# Mutating a nanobody against the molybdopterin synthase sulfur carrier subunit

The starting design was a nanobody modelled across the strands and adjoining loops of the bacterial molybdopterin synthase sulfur carrier subunit. All structures and binding outcomes here were computed, and none was measured.

Target: MIKVLLFAHLKEQAGRSEMDINCEKMTVAELRQALAEKGILQQDAVMVAVNEEFARDEEMVHSGDTVALIPPVSGG

Starting nanobody: QVQLQESGGGLVQPGGSLRLSCAASGSISSAFFVGWYRQPPGKQREWVATIFSSGNIHYADSVKGRFAISRDNAKNTVYLQMNDLKPEDTAVYYCNALFRDDESWGQGTQVTVSS

Backbone model:
């Protein structure tokens, strides 16, 4: 299970502060798409941290990882 | 809700240094994420540096090697040491803390690097 932590307006949109994705592995880009399909990501501007390290879209996320979605702050 | 207050901004010559402080009204060690952001004149706010609850630290490419973030849990304060300052570092600097249940922003502190 990949654990996803949700903060700020993403938490409000999802109605919870965390969720699980049942997958052995996926890229950060695939994770963004999976969350968008669930109605969580309406914009593509969030920062993604995997195990408290920022990750690029091509990097892999594995089962057992914790992913944090950190809301965009540009345009403040 | 935890309140944040930035301080330490000012006017500095290129190549100079400043240390910004972000004082929290409560426990800062419970924050998942403490970040520094800046808003240059006429531009959008941009991310600068982060310290996670684990102590992991990350920087924007534009400040790597010049800025250092640190945390003093006993004082409930996060610092941004800014060295080798450049005119493009001119901005209002904000601190932000993400807690599991809440989010806090400071009011900002002005940094001006004049050349």
């Amino acid at each position: 299970m990949i654990k996803v932590l949700l903060f700020a307006h993403l938490k409000e949109q999802a109605g919870r502060s965390e969720m699980d994705i049942n997958c052995e592995k996926m890229t950060v880009a695939e994770l963004r798409q999976a969350l968008a399909e669930k109605g969580i990501l309406q914009q593509d501007a969030v920062m993604v941290a995997v195990n408290e390290e920022f990750a690029r879209d091509e990097e892999m996320v594995h089962s057992g990882d914790t992913v944090a979605l950190i809301p965009p702050v540009s345009g403040g | 809700q935890v309140q944040l207050q930035e301080s330490g901004g000012g006017l500095v010559q290129p190549g100079g240094s400043l240390r910004l402080s972000c004082a929290a009204s409560g426990s800062i060690s419970s924050a998942f994420f403490v970040g520094w952001y800046r808003q240059p004149p006429g531009k959008q706010r941009e991310w600068v540096a982060t310290i996670f609850s684990s102590g992991n630290i990350h920087y924007a490419d534009s400040v790597k090697g010049r800025f250092a973030i640190s945390r003093d849990n006993a004082k409930n304060t996060v610092y941004l040491q800014m060295n080798d300052l450049k005119p493009e570092d001119t901005a209002v600097y904000y601190c932000n803390a993400l807690f599991r249940d809440d989010e806090s922003w400071g009011q900002g502190t002005q940094v001006t690097v004049s050349s």

Numbering runs sequentially along each chain and follows no antibody scheme. The nanobody's CDR1 lay against target Phe7, Phe54 and Ile70, and its CDR2 gathered around target Glu52. CDR3 reached target Phe7, Lys11 and Ile70, while framework Tyr37 and Trp105 touched target Val73. Each step mutated the current lead, the best design so far, and was compared with it. All mutations were in the nanobody.

## Serine 54 to asparagine, histidine 58 to arginine

In CDR2, Ser54 hydrogen-bonded to target Glu52, and His58 rested against target Glu53 and Phe54. The modelled interaction became weaker. No reliable pose emerged, so the cause remained unclear.

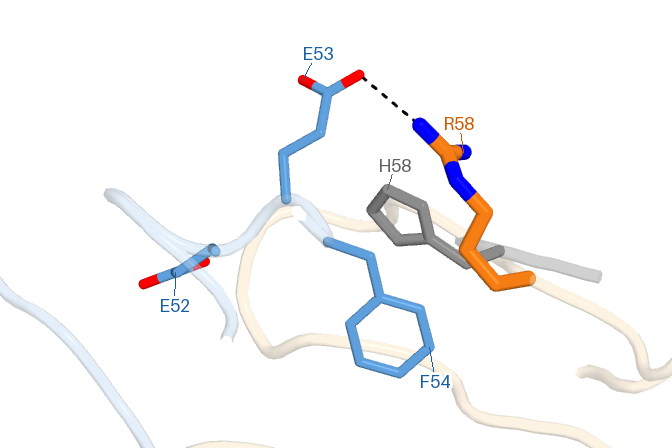
Histidine 58 to arginine near target Glu52, Glu53 and Phe54, with the old side chain gray, the new one orange and target residues blue. Here and below, any dashes link polar atoms that lie close in one sampled model; the description keeps to bonds found in a majority of the models.

## Phenylalanine 32 to histidine, arginine 100 to leucine

Phe32 in CDR1 covered target Leu5, Phe7, Glu52 and Ala68. Arg100 in CDR3 touched target Phe7, hydrogen-bonded to Lys11 and Ser17, and formed a salt bridge with Glu18. Predicted binding weakened, and the placement was uncertain. Polar histidine may have suited the largely hydrophobic patch poorly, but neither mutation was isolated.

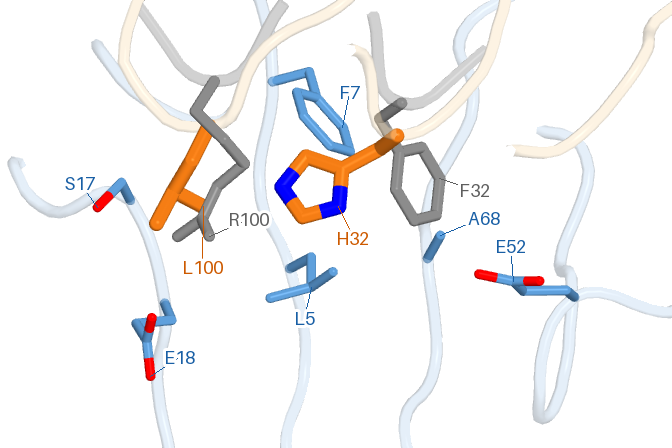
Phenylalanine 32 to histidine and arginine 100 to leucine, near target Phe7, Glu18 and Glu52.

## Phenylalanine 52 to tryptophan, serine 54 to valine

Phe52 in CDR2 sat among target Ala49, Glu52, Phe54 and Ile70, while Ser54 bonded to Glu52. This pair made the modelled interaction much weaker, with no dependable pose. Tryptophan may have been too bulky, and valine has no side-chain hydrogen-bond donor.

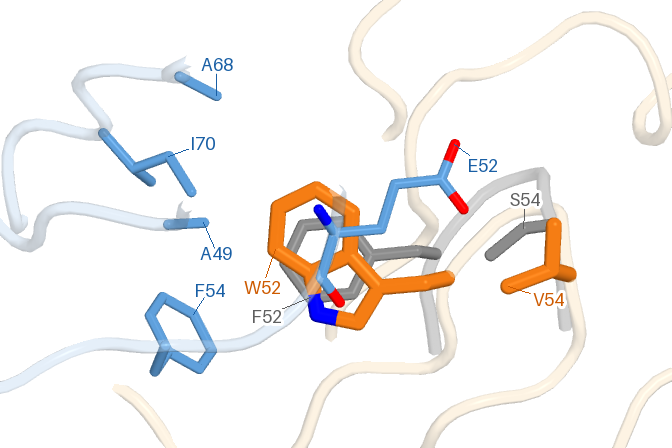
Phenylalanine 52 to tryptophan and serine 54 to valine, near target Ala49, Glu52 and Phe54.

## Phenylalanine 32 to leucine, arginine 100 to serine

Phe32 and Arg100 both leaned on target Phe7. The modelled interaction weakened sharply, and the nanobody could not be placed with confidence. Two smaller side chains plausibly left too little surface against that ring.

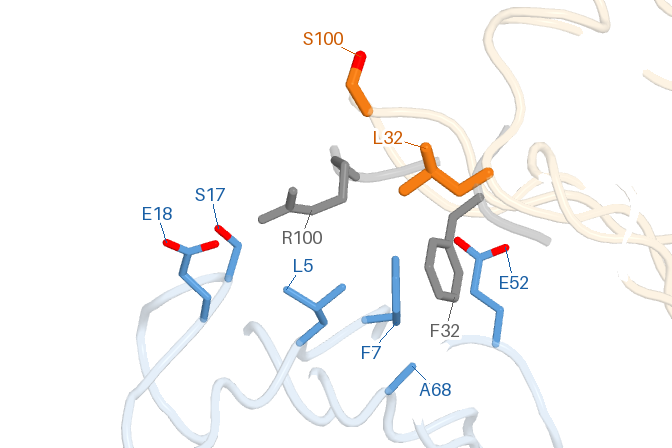
Phenylalanine 32 to leucine and arginine 100 to serine, laid onto the earlier design's pose near target Leu5, Phe7 and Ser17.

## Phenylalanine 33 to leucine, glutamate 103 to tryptophan

Phe33 in CDR1 contacted target Phe54 and Ile70, whereas Glu103 in CDR3 only grazed target Ala8. The modelled interaction grew stronger, and both mutations entered the current lead.

Leu33 kept only the Ile70 contact. Trp103 spread over target Ile70, Pro71 and Val73 and hydrogen-bonded to the Pro72 backbone. Nanobody Leu98 also reached target Pro71, although framework Trp47 lost its contacts. Covering this nonpolar stretch with an indole ring was the likeliest benefit, though it was not tested alone.

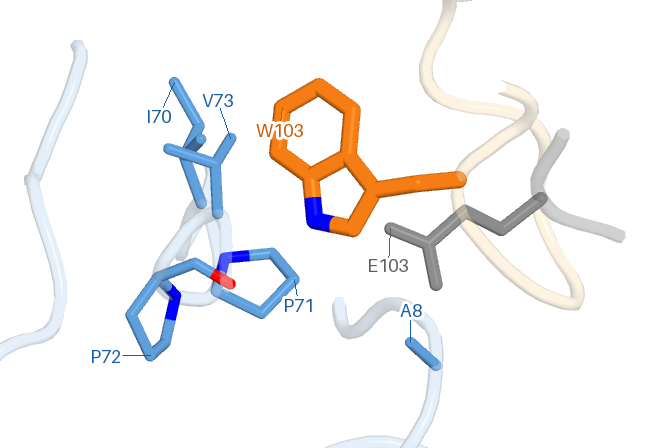
Glutamate 103 to tryptophan beside target Ile70, Pro71, Pro72 and Val73.

## Phenylalanine 32 to tyrosine, serine 53 to glutamine

Phe32 now touched target Phe7, Glu52, Ala68 and Ile70, and Ser53 in CDR2 hydrogen-bonded to Glu52. Predicted binding strengthened, so the pair was carried forward.

Tyr32 held those contacts and added target Leu5. Gln53 merely brushed Glu52, and nanobody Asn56 traded its hydrogen bonds for packing against that residue. Wider aromatic coverage may have outweighed the lost polar bonds.

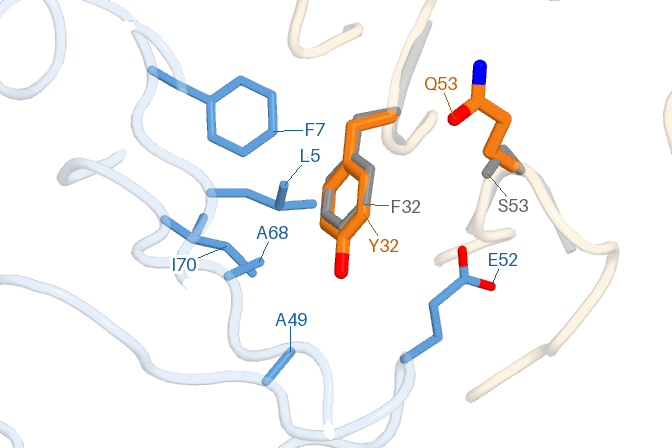
Phenylalanine 32 to tyrosine and serine 53 to glutamine, near target Leu5, Phe7 and Glu52.

## Threonine 50 to valine, asparagine 56 to glutamate

In CDR2, Thr50 lay against target Phe54 and Asn56 against target Glu52. A much weaker modelled interaction followed. Val50 preserved its contact, but Glu56 scarcely met Glu52, and nanobody Tyr32 lost target Leu5. Repulsion from target Glu52 and Glu53 was a plausible cause.

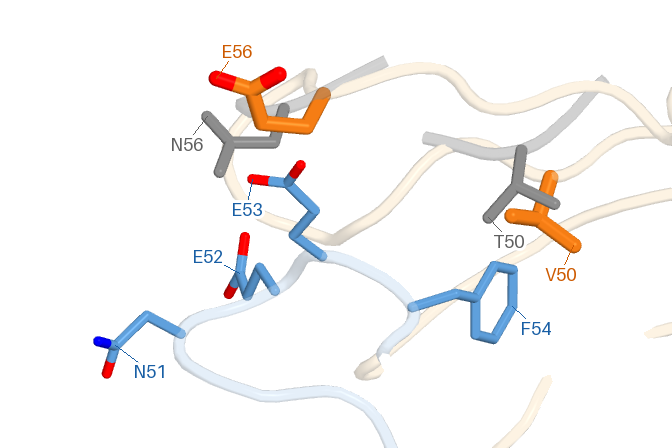
Threonine 50 to valine and asparagine 56 to glutamate, near target Glu52, Glu53 and Phe54.

## Phenylalanine 52 to leucine, phenylalanine 99 to proline

Phe52 contacted target Ala49, Glu52 and Phe54, while Phe99 in CDR3 skimmed target Phe7. The modelled interaction became far weaker. Leu52 retained only Glu52, and Pro99 stayed marginal. Leucine probably underfilled the site, although proline could also have distorted CDR3.

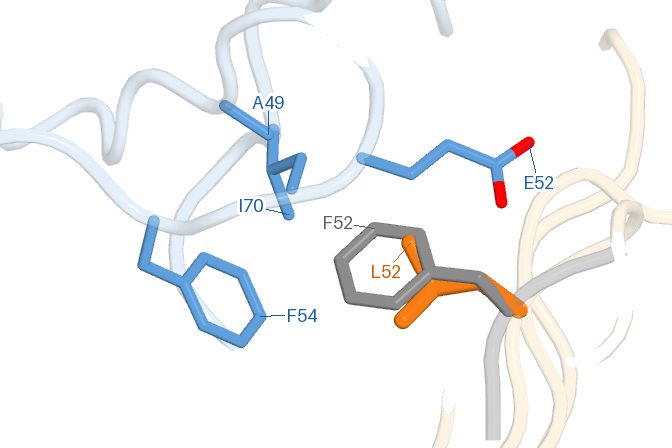
Phenylalanine 52 to leucine among target Ala49, Glu52 and Phe54.

## Leucine 98 to valine, arginine 100 to lysine

Leu98 in CDR3 spanned target Phe7, Ile70 and Pro71. Arg100 lay along target Lys11 and Ser17, with hydrogen bonds to the Ala8 and Ser17 backbones. Predicted binding fell steeply. Val98 reached only Phe7, and Lys100 lost those bonds while placing its charge near target Lys11. Shorter reach and repulsion may both have contributed.

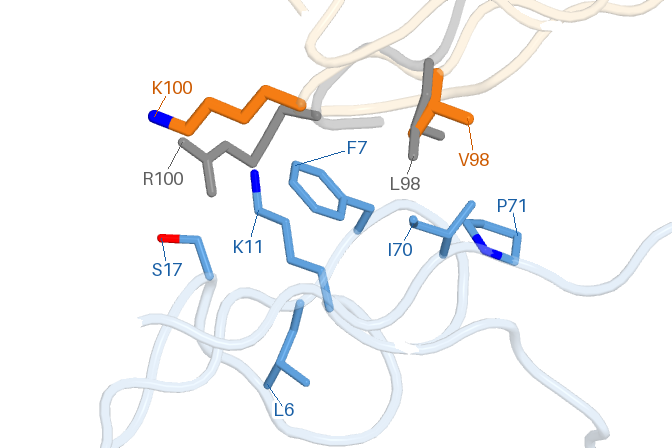
Leucine 98 to valine and arginine 100 to lysine, near target Phe7, Lys11 and Ile70.

## Leucine 98 to valine, phenylalanine 99 to tyrosine

Leu98 bridged target Phe7, Ile70 and Pro71, and Phe99 hardly engaged the target. The modelled interaction was much weaker. Val98 again lost Ile70 and Pro71, while Tyr99 remained peripheral, suggesting that valine was too short.

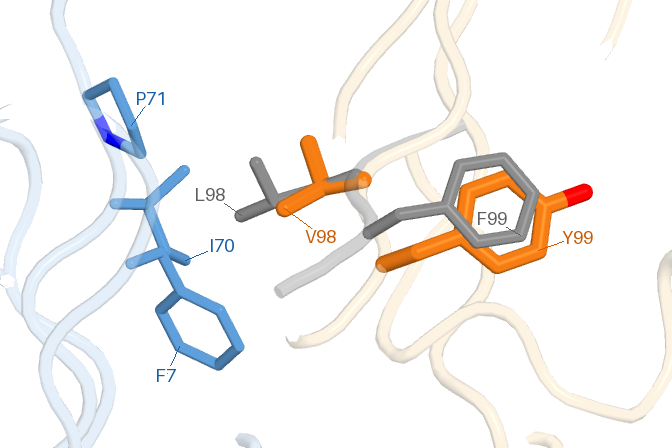
Leucine 98 to valine and phenylalanine 99 to tyrosine, near target Phe7, Ile70 and Pro71.

## Leucine 33 to glycine, serine 54 to threonine

Leu33 rested on target Ile70, and Ser54 bonded to target Glu52 through both backbone and side chain. Together the mutations greatly weakened the modelled interaction. Gly33 made no lasting contact, and Thr54 kept only the side-chain bond. Glycine may have exposed Ile70 and loosened CDR1.

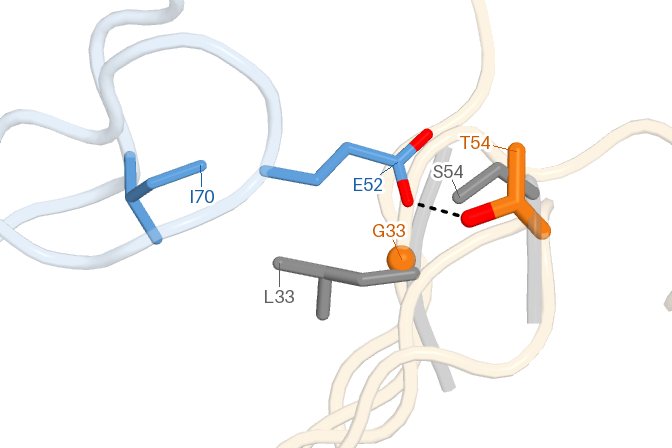
Leucine 33 to glycine and serine 54 to threonine, near target Glu52 and Ile70.

## Glycine 55 to proline, asparagine 56 to proline

In CDR2, Gly55 lightly touched target Glu52, and Asn56 packed against it. The modelled interaction got weaker. Pro55 had no persistent contact, Pro56 shifted to target Glu53, and nanobody His58 lost its hydrogen bond to the Glu52 backbone. Consecutive prolines probably reshaped the turn.

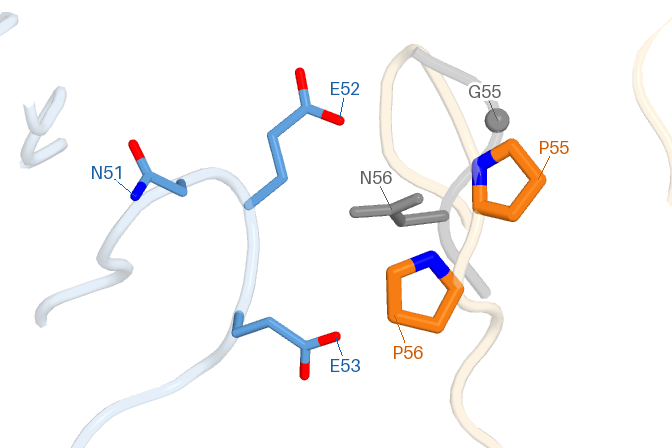
Glycine 55 and asparagine 56 to proline, beside target Asn51, Glu52 and Glu53.

## Leucine 98 to histidine, aspartate 101 to histidine

Leu98 met target Phe7, Ile70 and Pro71. Asp101 in CDR3 formed a salt bridge with target Lys11 but also sat near Glu12. Predicted binding was far weaker. His98 kept only Phe7, and His101 lost the bridge. A polar ring seemed a poor match for leucine's hydrophobic site.

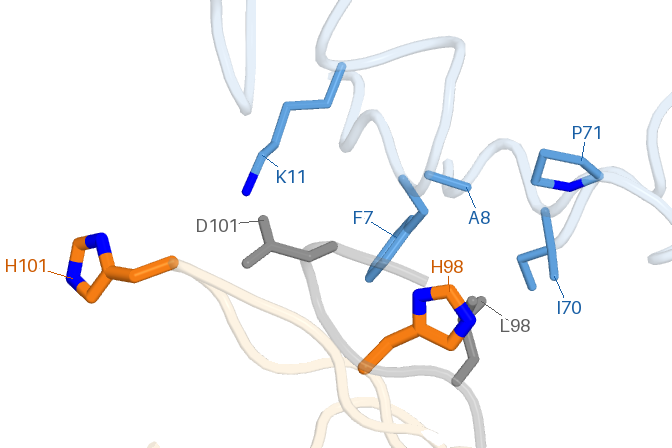
Leucine 98 and aspartate 101 to histidine, near target Phe7, Lys11 and Ile70.

## Serine 54 to alanine, leucine 98 to valine

Ser54 made two hydrogen bonds to target Glu52, and Leu98 linked target Phe7 with Ile70 and Pro71. The modelled interaction weakened substantially. Ala54 lost both bonds, and Val98 and nanobody Trp103 both lost target Ile70. The missing hydroxyl and the reduced packing could each have mattered.

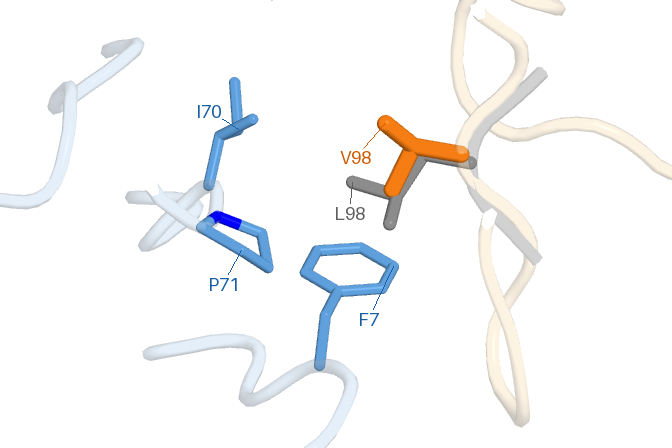
Leucine 98 to valine near target Phe7, Ile70 and Pro71.

## Serine 54 to histidine, aspartate 101 to isoleucine

Ser54 bonded to target Glu52, and Asp101 paired with target Lys11. The modelled interaction was essentially unchanged, and the current lead stayed. His54 preserved both hydrogen bonds and added packing, while Ile101 only grazed target Ala8. Either the salt bridge contributed little, or histidine offset its loss.

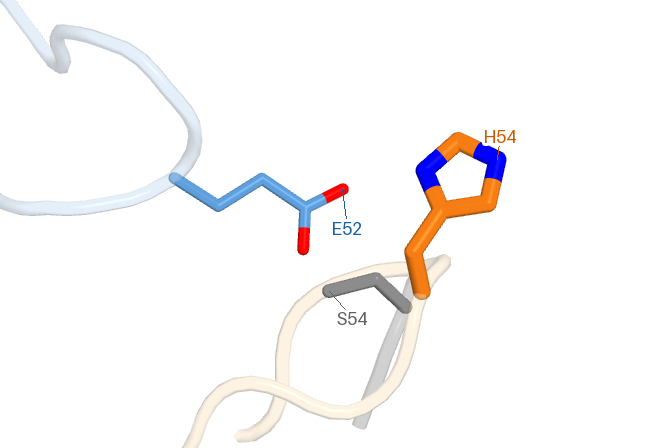
Serine 54 to histidine beside target Glu52.

## Isoleucine 57 to threonine, arginine 100 to leucine

Ile57 in CDR2 had no regular target contact, while Arg100 lay against target Lys11 and Ser17 and bonded to the Ala8 and Ser17 backbones. The modelled interaction became stronger, and both mutations were kept.

Thr57 also stayed clear of the target. Leu100 gave up the Ser17 hydrogen bond but retained the other contacts and added target Phe7. Nonpolar packing without a positive charge beside Lys11 probably helped. The earlier decline with Leu100 may therefore have reflected its partner His32 or the different background.

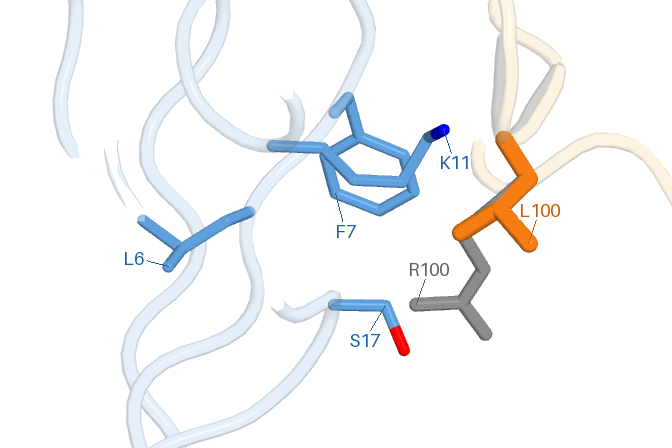
Arginine 100 to leucine among target Leu6, Phe7, Lys11 and Ser17.

## The final design and what the target wants

The best design overall carried Tyr32, Leu33, Gln53, Thr57, Leu100 and Trp103. Its modelled interaction was far stronger than the starting design's, and its interface was predicted with confidence.

Final nanobody: QVQLQESGGGLVQPGGSLRLSCAASGSISSAYLVGWYRQPPGKQREWVATIFQSGNTHYADSVKGRFAISRDNAKNTVYLQMNDLKPEDTAVYYCNALFLDDWSWGQGTQVTVSS

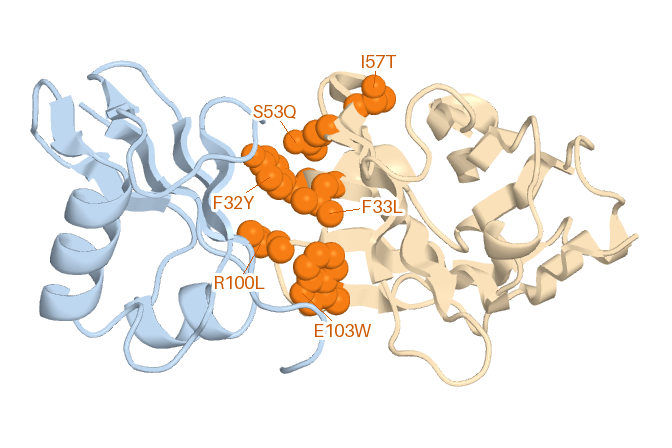
The final complex, with the target pale blue, the nanobody pale orange and side chains that differ from the start as orange spheres.

The predictions favored broad hydrophobic coverage of target Phe7 and the stretch from Ile70 to Val73. On the nanobody, this meant tyrosine at 32, leucine at 33, 98 and 100, and tryptophan at 103. Around target Glu52 and Phe54, they favored phenylalanine at 52 and a residue at 54 that kept both hydrogen bonds, as serine and histidine did. The salt bridge from position 101 to target Lys11 appeared replaceable.

Predicted binding was weaker in designs with valine or histidine at 98, leucine or tryptophan at 52, glycine at 33, or prolines in the CDR2 turn. The same held for glutamate at 56 beside the target's acidic loop and lysine at 100 beside target Lys11. Because all mutations came in pairs, these individual preferences remained inferences.